# Minibinder substitutions against a clostridial ribosomal protein S18-alanine N-acetyltransferase

Target sequence: MTESDVKRVSELEKICFRTPWSYNSILGELSNSVAFYIVALDGDEICGYAGEWIMFDEAHMTNIGVEPAHRQRGIAREMIIRLMQEALRRGAERMTLEVRENNHTAQRLYASLGFAYAGMRKRYYSDTGENALILWNDCIIETYEKHCGNNRFSFIKEENDNAQD

Starting binder: DEELKKLAKEIYDLFDEINETLNKLWREAKEKGDEELQESLKRAWYVVMRLRLGFKAYLDTGVFDVDKYHPNSEID

Structure prediction before any mutation:
Amino acid sequence: MTESDVKRVSELEKICFRTPWSYNSILGELSNSVAFYIVALDGDEICGYAGEWIMFDEAHMTNIGVEPAHRQRGIAREMIIRLMQEALRRGAERMTLEVRENNHTAQRLYASLGFAYAGMRKRYYSDTGENALILWNDCIIETYEKHCGNNRFSFIKEENDNAQD
Amino acid sequence: DEELKKLAKEIYDLFDEINETLNKLWREAKEKGDEELQESLKRAWYVVMRLRLGFKAYLDTGVFDVDKYHPNSEID
């Protein structure tokens, strides 16, 4: 993700979420040394984005959103695998995320990627009063090798050497 | 208040340096086999990042709220 992408990513935040991050919060992540953010492309169109914070031996997924018209095409799966790739490159071994207790679609995708229930934060989401489920993948190299070994990304640019420069 | 936001911005800008130093300390703890310090630093970092989000919310809205900018995972 580059500075020129931030306007479109901010628009997707507003489309995808009830409480979107501000434009300036997203822009600020480009100067956050522990952050890594990507965009998914269908042709020249940004149709999704995802990010993480990589600290110590852990990756903490932050935001992930897919444009409604582009859902059900494996885009979110590719983005998560790409986040695991960068986390591994930076020395992380484990990944965690928080998901709304009522977002069953996301929970099923994360389970298929090796994430398991590890706890709950009560009333974490102030907009709805929903609990957050805390999920962990304790061995992201295993998930990465299983899902990425035979296939290139369809919606993410070749290799990360161009992703945030 | 402009003076308050200026000071909050100064604090907000320090978190990158704090994270860099915390990573260095964690790596040294790992090299020395200090597992207790490694785990304590992970718990401390959670507090650090909640504070960072709180300052970002203050800069954006004038209200310090560590819960304003929760991670979002709306997919499929």
């Amino acid at each position: 993700m580059t500075e020129s992408d931030v306007k479109r990513v901010s628009e997707l935040e507003k489309i995808c979420f009830r409480t979107p991050w501000s434009y300036n919060s997203i822009l600020g992540e480009l100067s956050n040394s522990v952050a890594f953010y990507i965009v998914a492309l269908d042709g020249d169109e940004i149709c999704g984005y995802a990010g993480e914070w990589i600290m110590f031996d852990e990756a903490h997924m932050t935001n992930i959103g897919v444009e409604p018209a582009h859902r059900q095409r494996g885009i979110a799966r590719e983005m998560i695998i790409r986040l695991m790739q960068e986390a591994l490159r930076r020395g992380a071994e484990r990944m965690t995320l928080e998901v709304r207790e009522n977002n069953h679609t996301a929970q099923r995708l994360y389970a298929s990627l090796g994430f398991a229930y590890a706890g709950m934060r009560k009333r974490y989401y102030s907009d709805t009063g929903e609990n957050a489920l805390i999920l962990w993948n304790d061995c992201i190299i295993e998930t990465y090798e299983k899902h990425c070994g035979n296939n290139r990304f369809s919606f993410i640019k070749e290799e990360n050497d161009n992703a945030q420069d | 208040d402009e003076e308050l936001k200026k000071l909050a911005k100064e604090i907000y800008d320090l978190f990158d340096e704090i994270n860099e130093t915390l990573n260095k300390l964690w790596r040294e703890a790992k090299e020395k086999g200090d597992e207790e310090l490694q785990e304590s630093l992970k718990r401390a970092w959670y507090v650090v990042m909640r504070l960072r989000l709180g300052f970002k919310a203050y800069l954006d809205t004038g209200v310090f709220d560590v819960d304003k900018y929760h991670p979002n995972s709306e997919i499929d």

All structures and binding outcomes here were computed, and none was measured.

1. K42R+D60E was predicted to weaken binding relative to the starting design. On the binder's second helix, R42 kept the lysine's salt bridges to target D57 and E58. Binder E60 still hydrogen-bonded to target S22 and S25 and also reached N24. These contacts did not explain the loss.

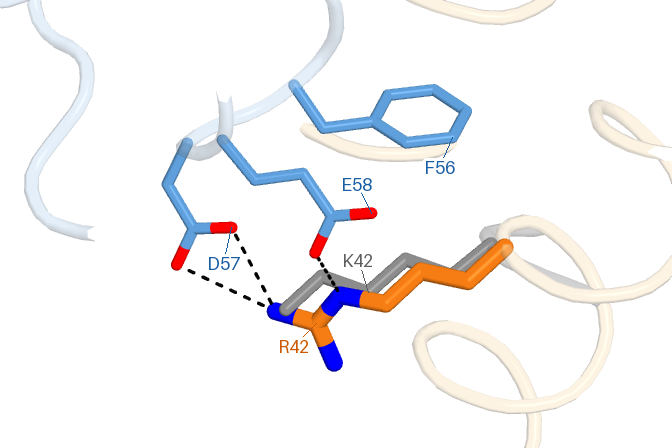
K42R is shown beside target F56, D57 and E58, with the old side chain gray, the new one orange and target residues blue. Each close-up shows one of several predicted models, with close polar atoms joined by dashes; a bond that most other predictions lack is treated as absent in the text.

2. K56M+D76Q gave a predicted gain and became the incumbent. In the second helix, binder M56 traded the lysine's hydrogen bond to the target N24 backbone for packing against W21, a plausible fit for a nonpolar side chain. At the binder's C-terminus, Q76 lost the aspartate's hydrogen bond to target Q72 and only grazed R71 and N103. Neither substitution was tested alone.

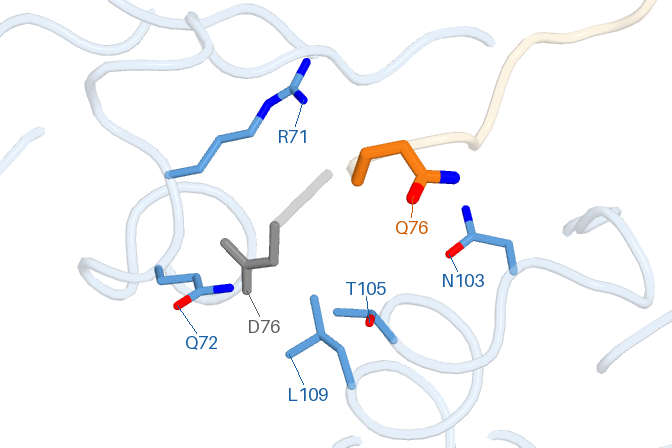
D76Q is shown with target R71, Q72 and N103.

3. N72L+Q76G scored level with the incumbent and was not kept. In the binder's C-terminal loop, L72 gave up hydrogen bonds to target E13 and T62, but kept backbone bonds to N63 and I64 and lay against F17 and Y125. Binder G76, like the glutamine, made little contact.

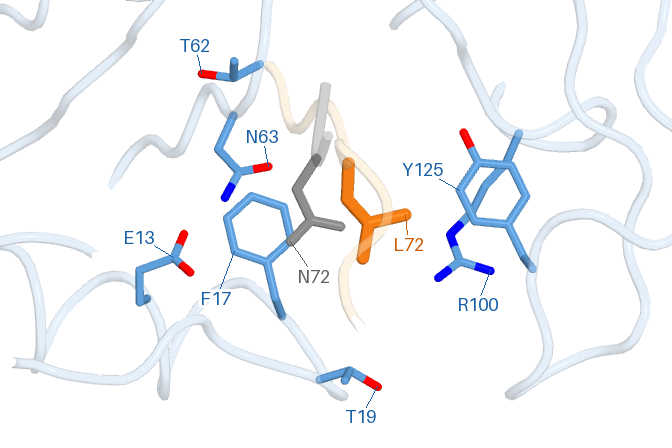
N72L is shown with target E13, F17, N63 and Y125.

4. P71L left predicted binding about the same and was not adopted. The binder's loop proline had rested on target T62. Leucine also reached W53 and made a backbone hydrogen bond to Y124, perhaps offset by the loss of proline's rigidity.

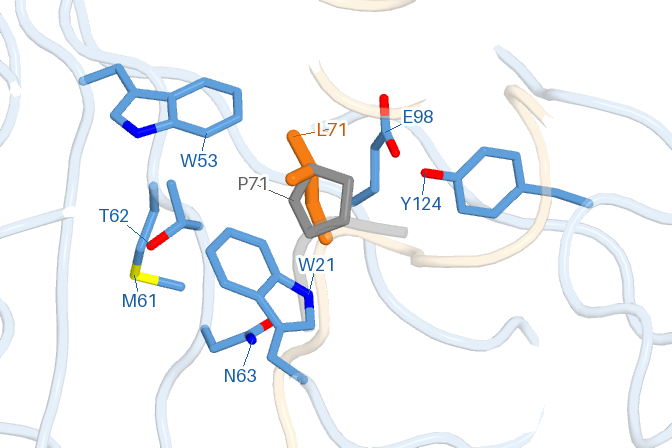
P71L is shown with target W53, T62 and Y124.

5. L22E+D60E was predicted to destabilize the complex. Binder L22, in the first helix, had packed against target M55 and F56. Glutamate touched only F56 and placed a charge by a nonpolar patch, a likely cost. Binder E60 lost the hydrogen bond to target S25, and since D60E also featured in the first variant's loss, it may have contributed.

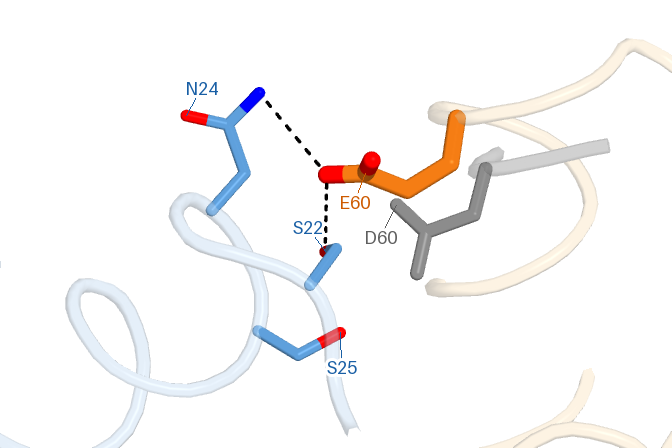
D60E is shown with target S22, N24 and S25.

6. K42F+K68G scored far below the incumbent. Binder F42 still lay against target F56 and E58 but could not form the salt bridges to D57 and E58. In the loop, binder G68 gave up the lysine's packing on target T19. Lost charge pairing and a looser loop could both have mattered.

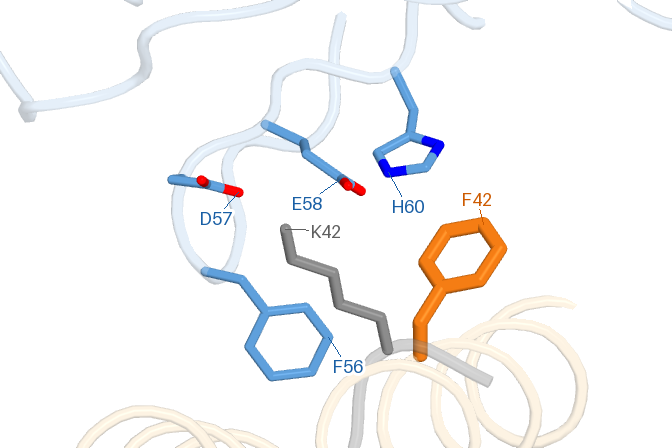
K42F is shown with target F56, D57 and E58.

7. With N23P+S73G, predicted binding was weaker. Binder P23 lost the asparagine's hydrogen bond to the target F56 backbone, and proline may have distorted the first helix. In the loop, binder G73 kept backbone bonds to target T62 and Y110 but lost the serine's bond to the E98 backbone.

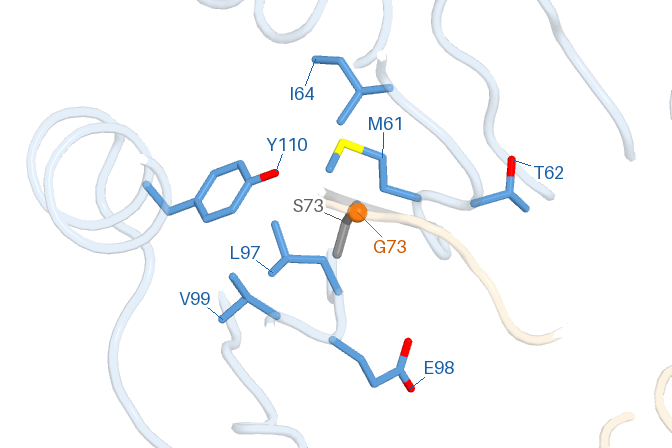
S73G is shown with target T62, E98 and Y110.

8. N23F+H70V made no clear difference to the prediction, so the incumbent stayed. Binder F23 replaced the hydrogen bond to target F56 with packing against it. In the loop, binder V70 kept its backbone bond to target W21 but lost the histidine's hydrogen bond to Y124 and its contact with Y125. Gains and losses may have cancelled.

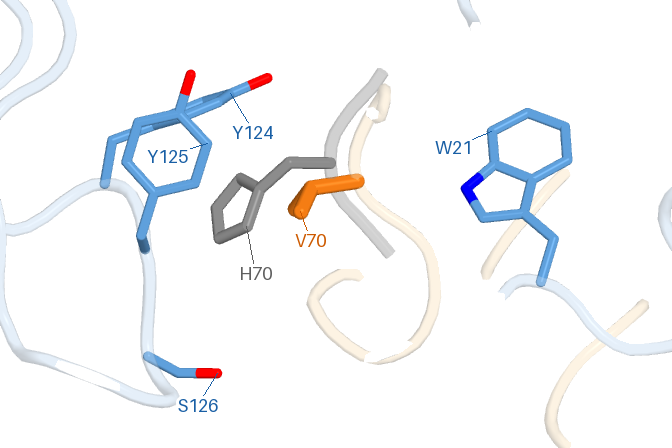
H70V is shown with target W21, Y124 and Y125.

9. N72T+I75L scored about even with the incumbent and was set aside. Binder T72 lost hydrogen bonds to target E13 and I64 and gained one to Y125. Near the binder's end, L75 still packed on target I64 and A76 while exchanging Y110 for A106, suggesting that this hydrophobic site accepted either aliphatic shape.

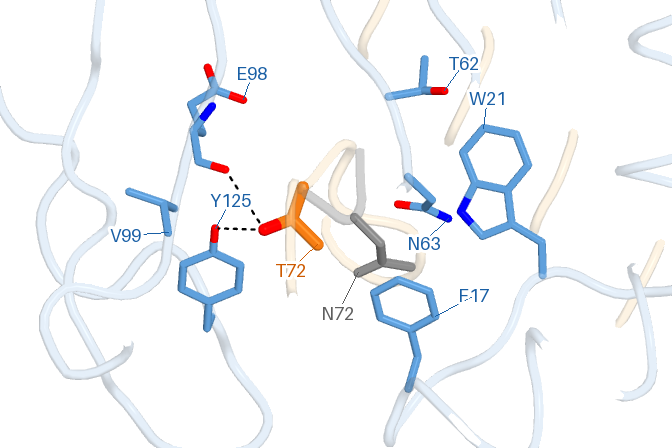
N72T is shown with target F17, T62, N63 and Y125.

10. S73V was predicted to strengthen binding and was carried forward. The binder's serine had hydrogen-bonded to target T62, E98 and Y110. Valine kept only the backbone bond to Y110 but packed among M61, T62, N63, I64 and L97, while neighbouring binder E74 gained hydrogen bonds to target R100, N103 and Y125. Filling this partly nonpolar pocket apparently outweighed the lost polar bonds.

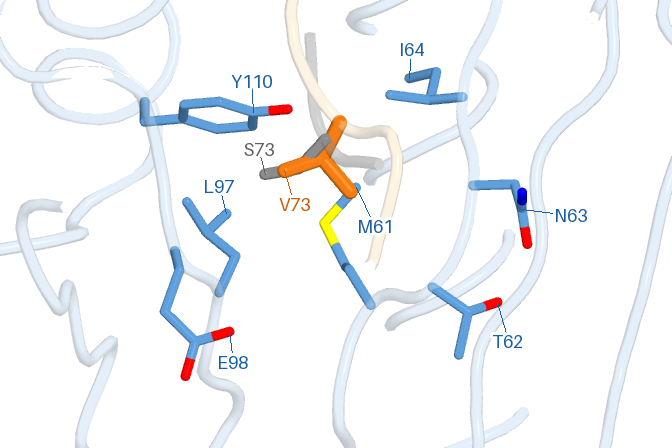
S73V is shown with target M61, T62, N63, I64 and L97.

11. K42Y+I75N produced a predicted loss. Binder Y42 offered a hydrogen bond to target D57 in place of the salt bridges. Binder I75 had nestled among target I64, A76, L109 and Y110, whereas polar N75 touched only A106. Either change could have been costly.

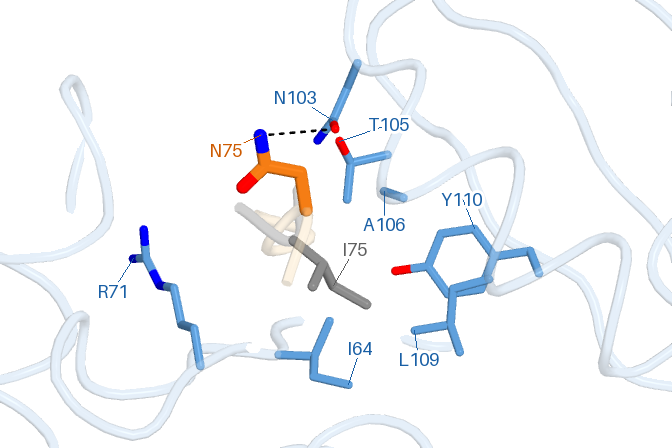
I75N is shown with target I64, A106, L109 and Y110.

12. L41E+Q76S scored below the incumbent. Binder position 41, in the second helix, only brushed target F56 as either residue. Binder Q76 had by now formed a hydrogen bond to target R71, which S76 gave up to rest on Q72. As glycine had been tolerated there earlier, the cause was unclear.

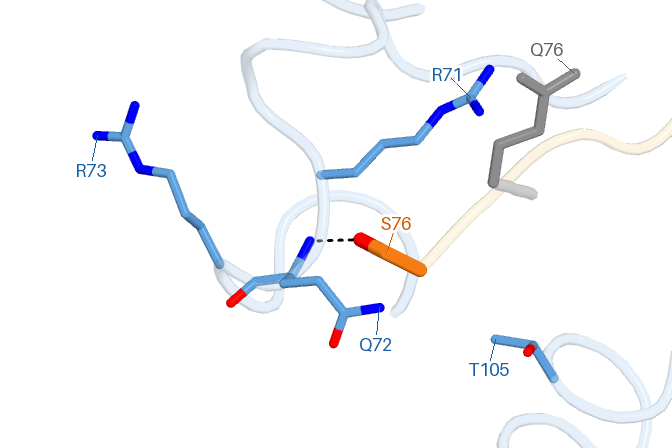
Q76S is shown near target R71 and Q72, with the old binder laid onto the new pose.

13. T21A left predicted binding essentially unchanged and was not retained. This position in the binder's first helix made no consistent target contact as threonine or alanine, which probably explained the indifference.

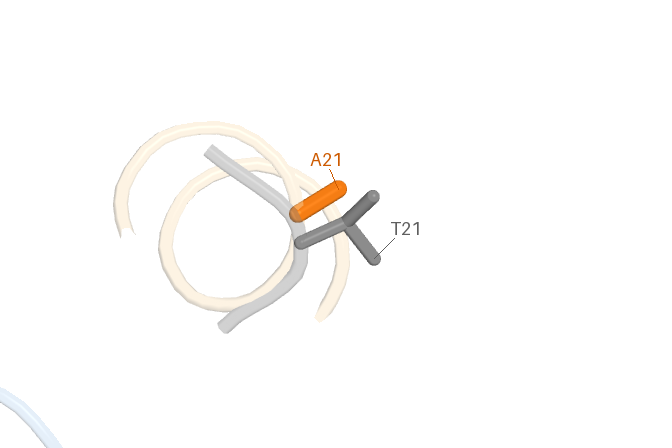
T21A is shown with no target residue close enough to be drawn.

14. L4K+P71F was predicted to stabilize the complex and replaced the incumbent. Binder position 4, in the first helix, had no lasting target contact before or after. Binder F71 extended the proline's contact with target T62 to W21 and W53. Aromatic packing against these tryptophans, of which leucine had reached only W53, was the likelier cause, though it was not isolated.

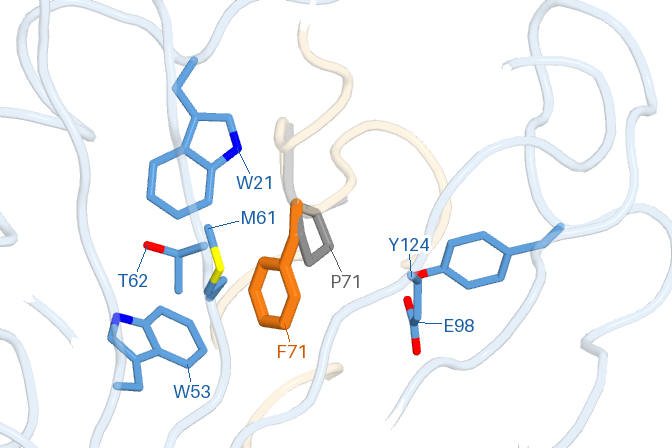
P71F is shown with target W21, W53 and T62.

15. F71L+I75F was predicted to weaken binding. Binder L71 kept target W53 and T62 but lost W21. Binder F75 stayed against target L109 and Y110 and met A106, but left I64 and A76, perhaps being too bulky to sit as deeply as isoleucine. The two effects could not be separated.

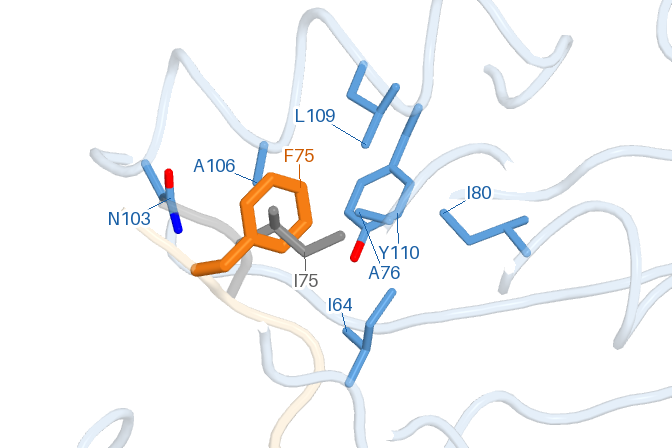
I75F is shown with target I64, A76, L109 and Y110.

The best design came from variant 14. It carried L4K+K56M+P71F+S73V+D76Q and scored far above the start, with a confidently predicted interface.

Final binder: DEEKKKLAKEIYDLFDEINETLNKLWREAKEKGDEELQESLKRAWYVVMRLRLGFMAYLDTGVFDVDKYHFNVEIQ

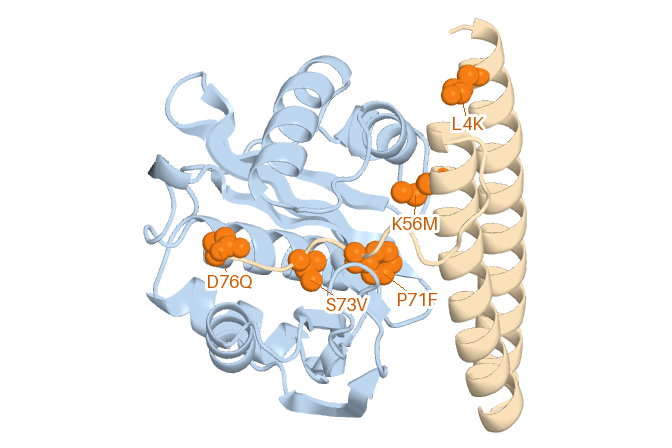
The final complex is shown with the target pale blue, the binder pale orange and the side chains that differ from the start as orange spheres.

Against this target, the predictions favored hydrophobic anchors along the binder's C-terminal loop, which also hydrogen-bonded through its backbone to target W21, T62 and I64. The clearest case was valine at binder position 73, beside target M61, I64 and L97. Evidence from paired substitutions supported an aromatic ring at 71 against target W21 and W53, and isoleucine or leucine at 75 against target I64 and A76. Binder positions 70 and 72 appeared more tolerant.

On the helices, the favored design had binder M56 against target W21, L22 on target M55 and F56, D60 bonded to target S22, and K42 paired with target D57 and E58. Binder W26, W45 and M49, never varied, covered the target's W53 and F56 region, and binder R52 paired with target E29.

The predictions disfavored variants that replaced binder K42, even with arginine, or introduced glutamate at 22, 41 or 60, proline at 23, glycine at 68 or 73, or asparagine or phenylalanine at 75. Each of these came with a second substitution, so its individual cost remained uncertain.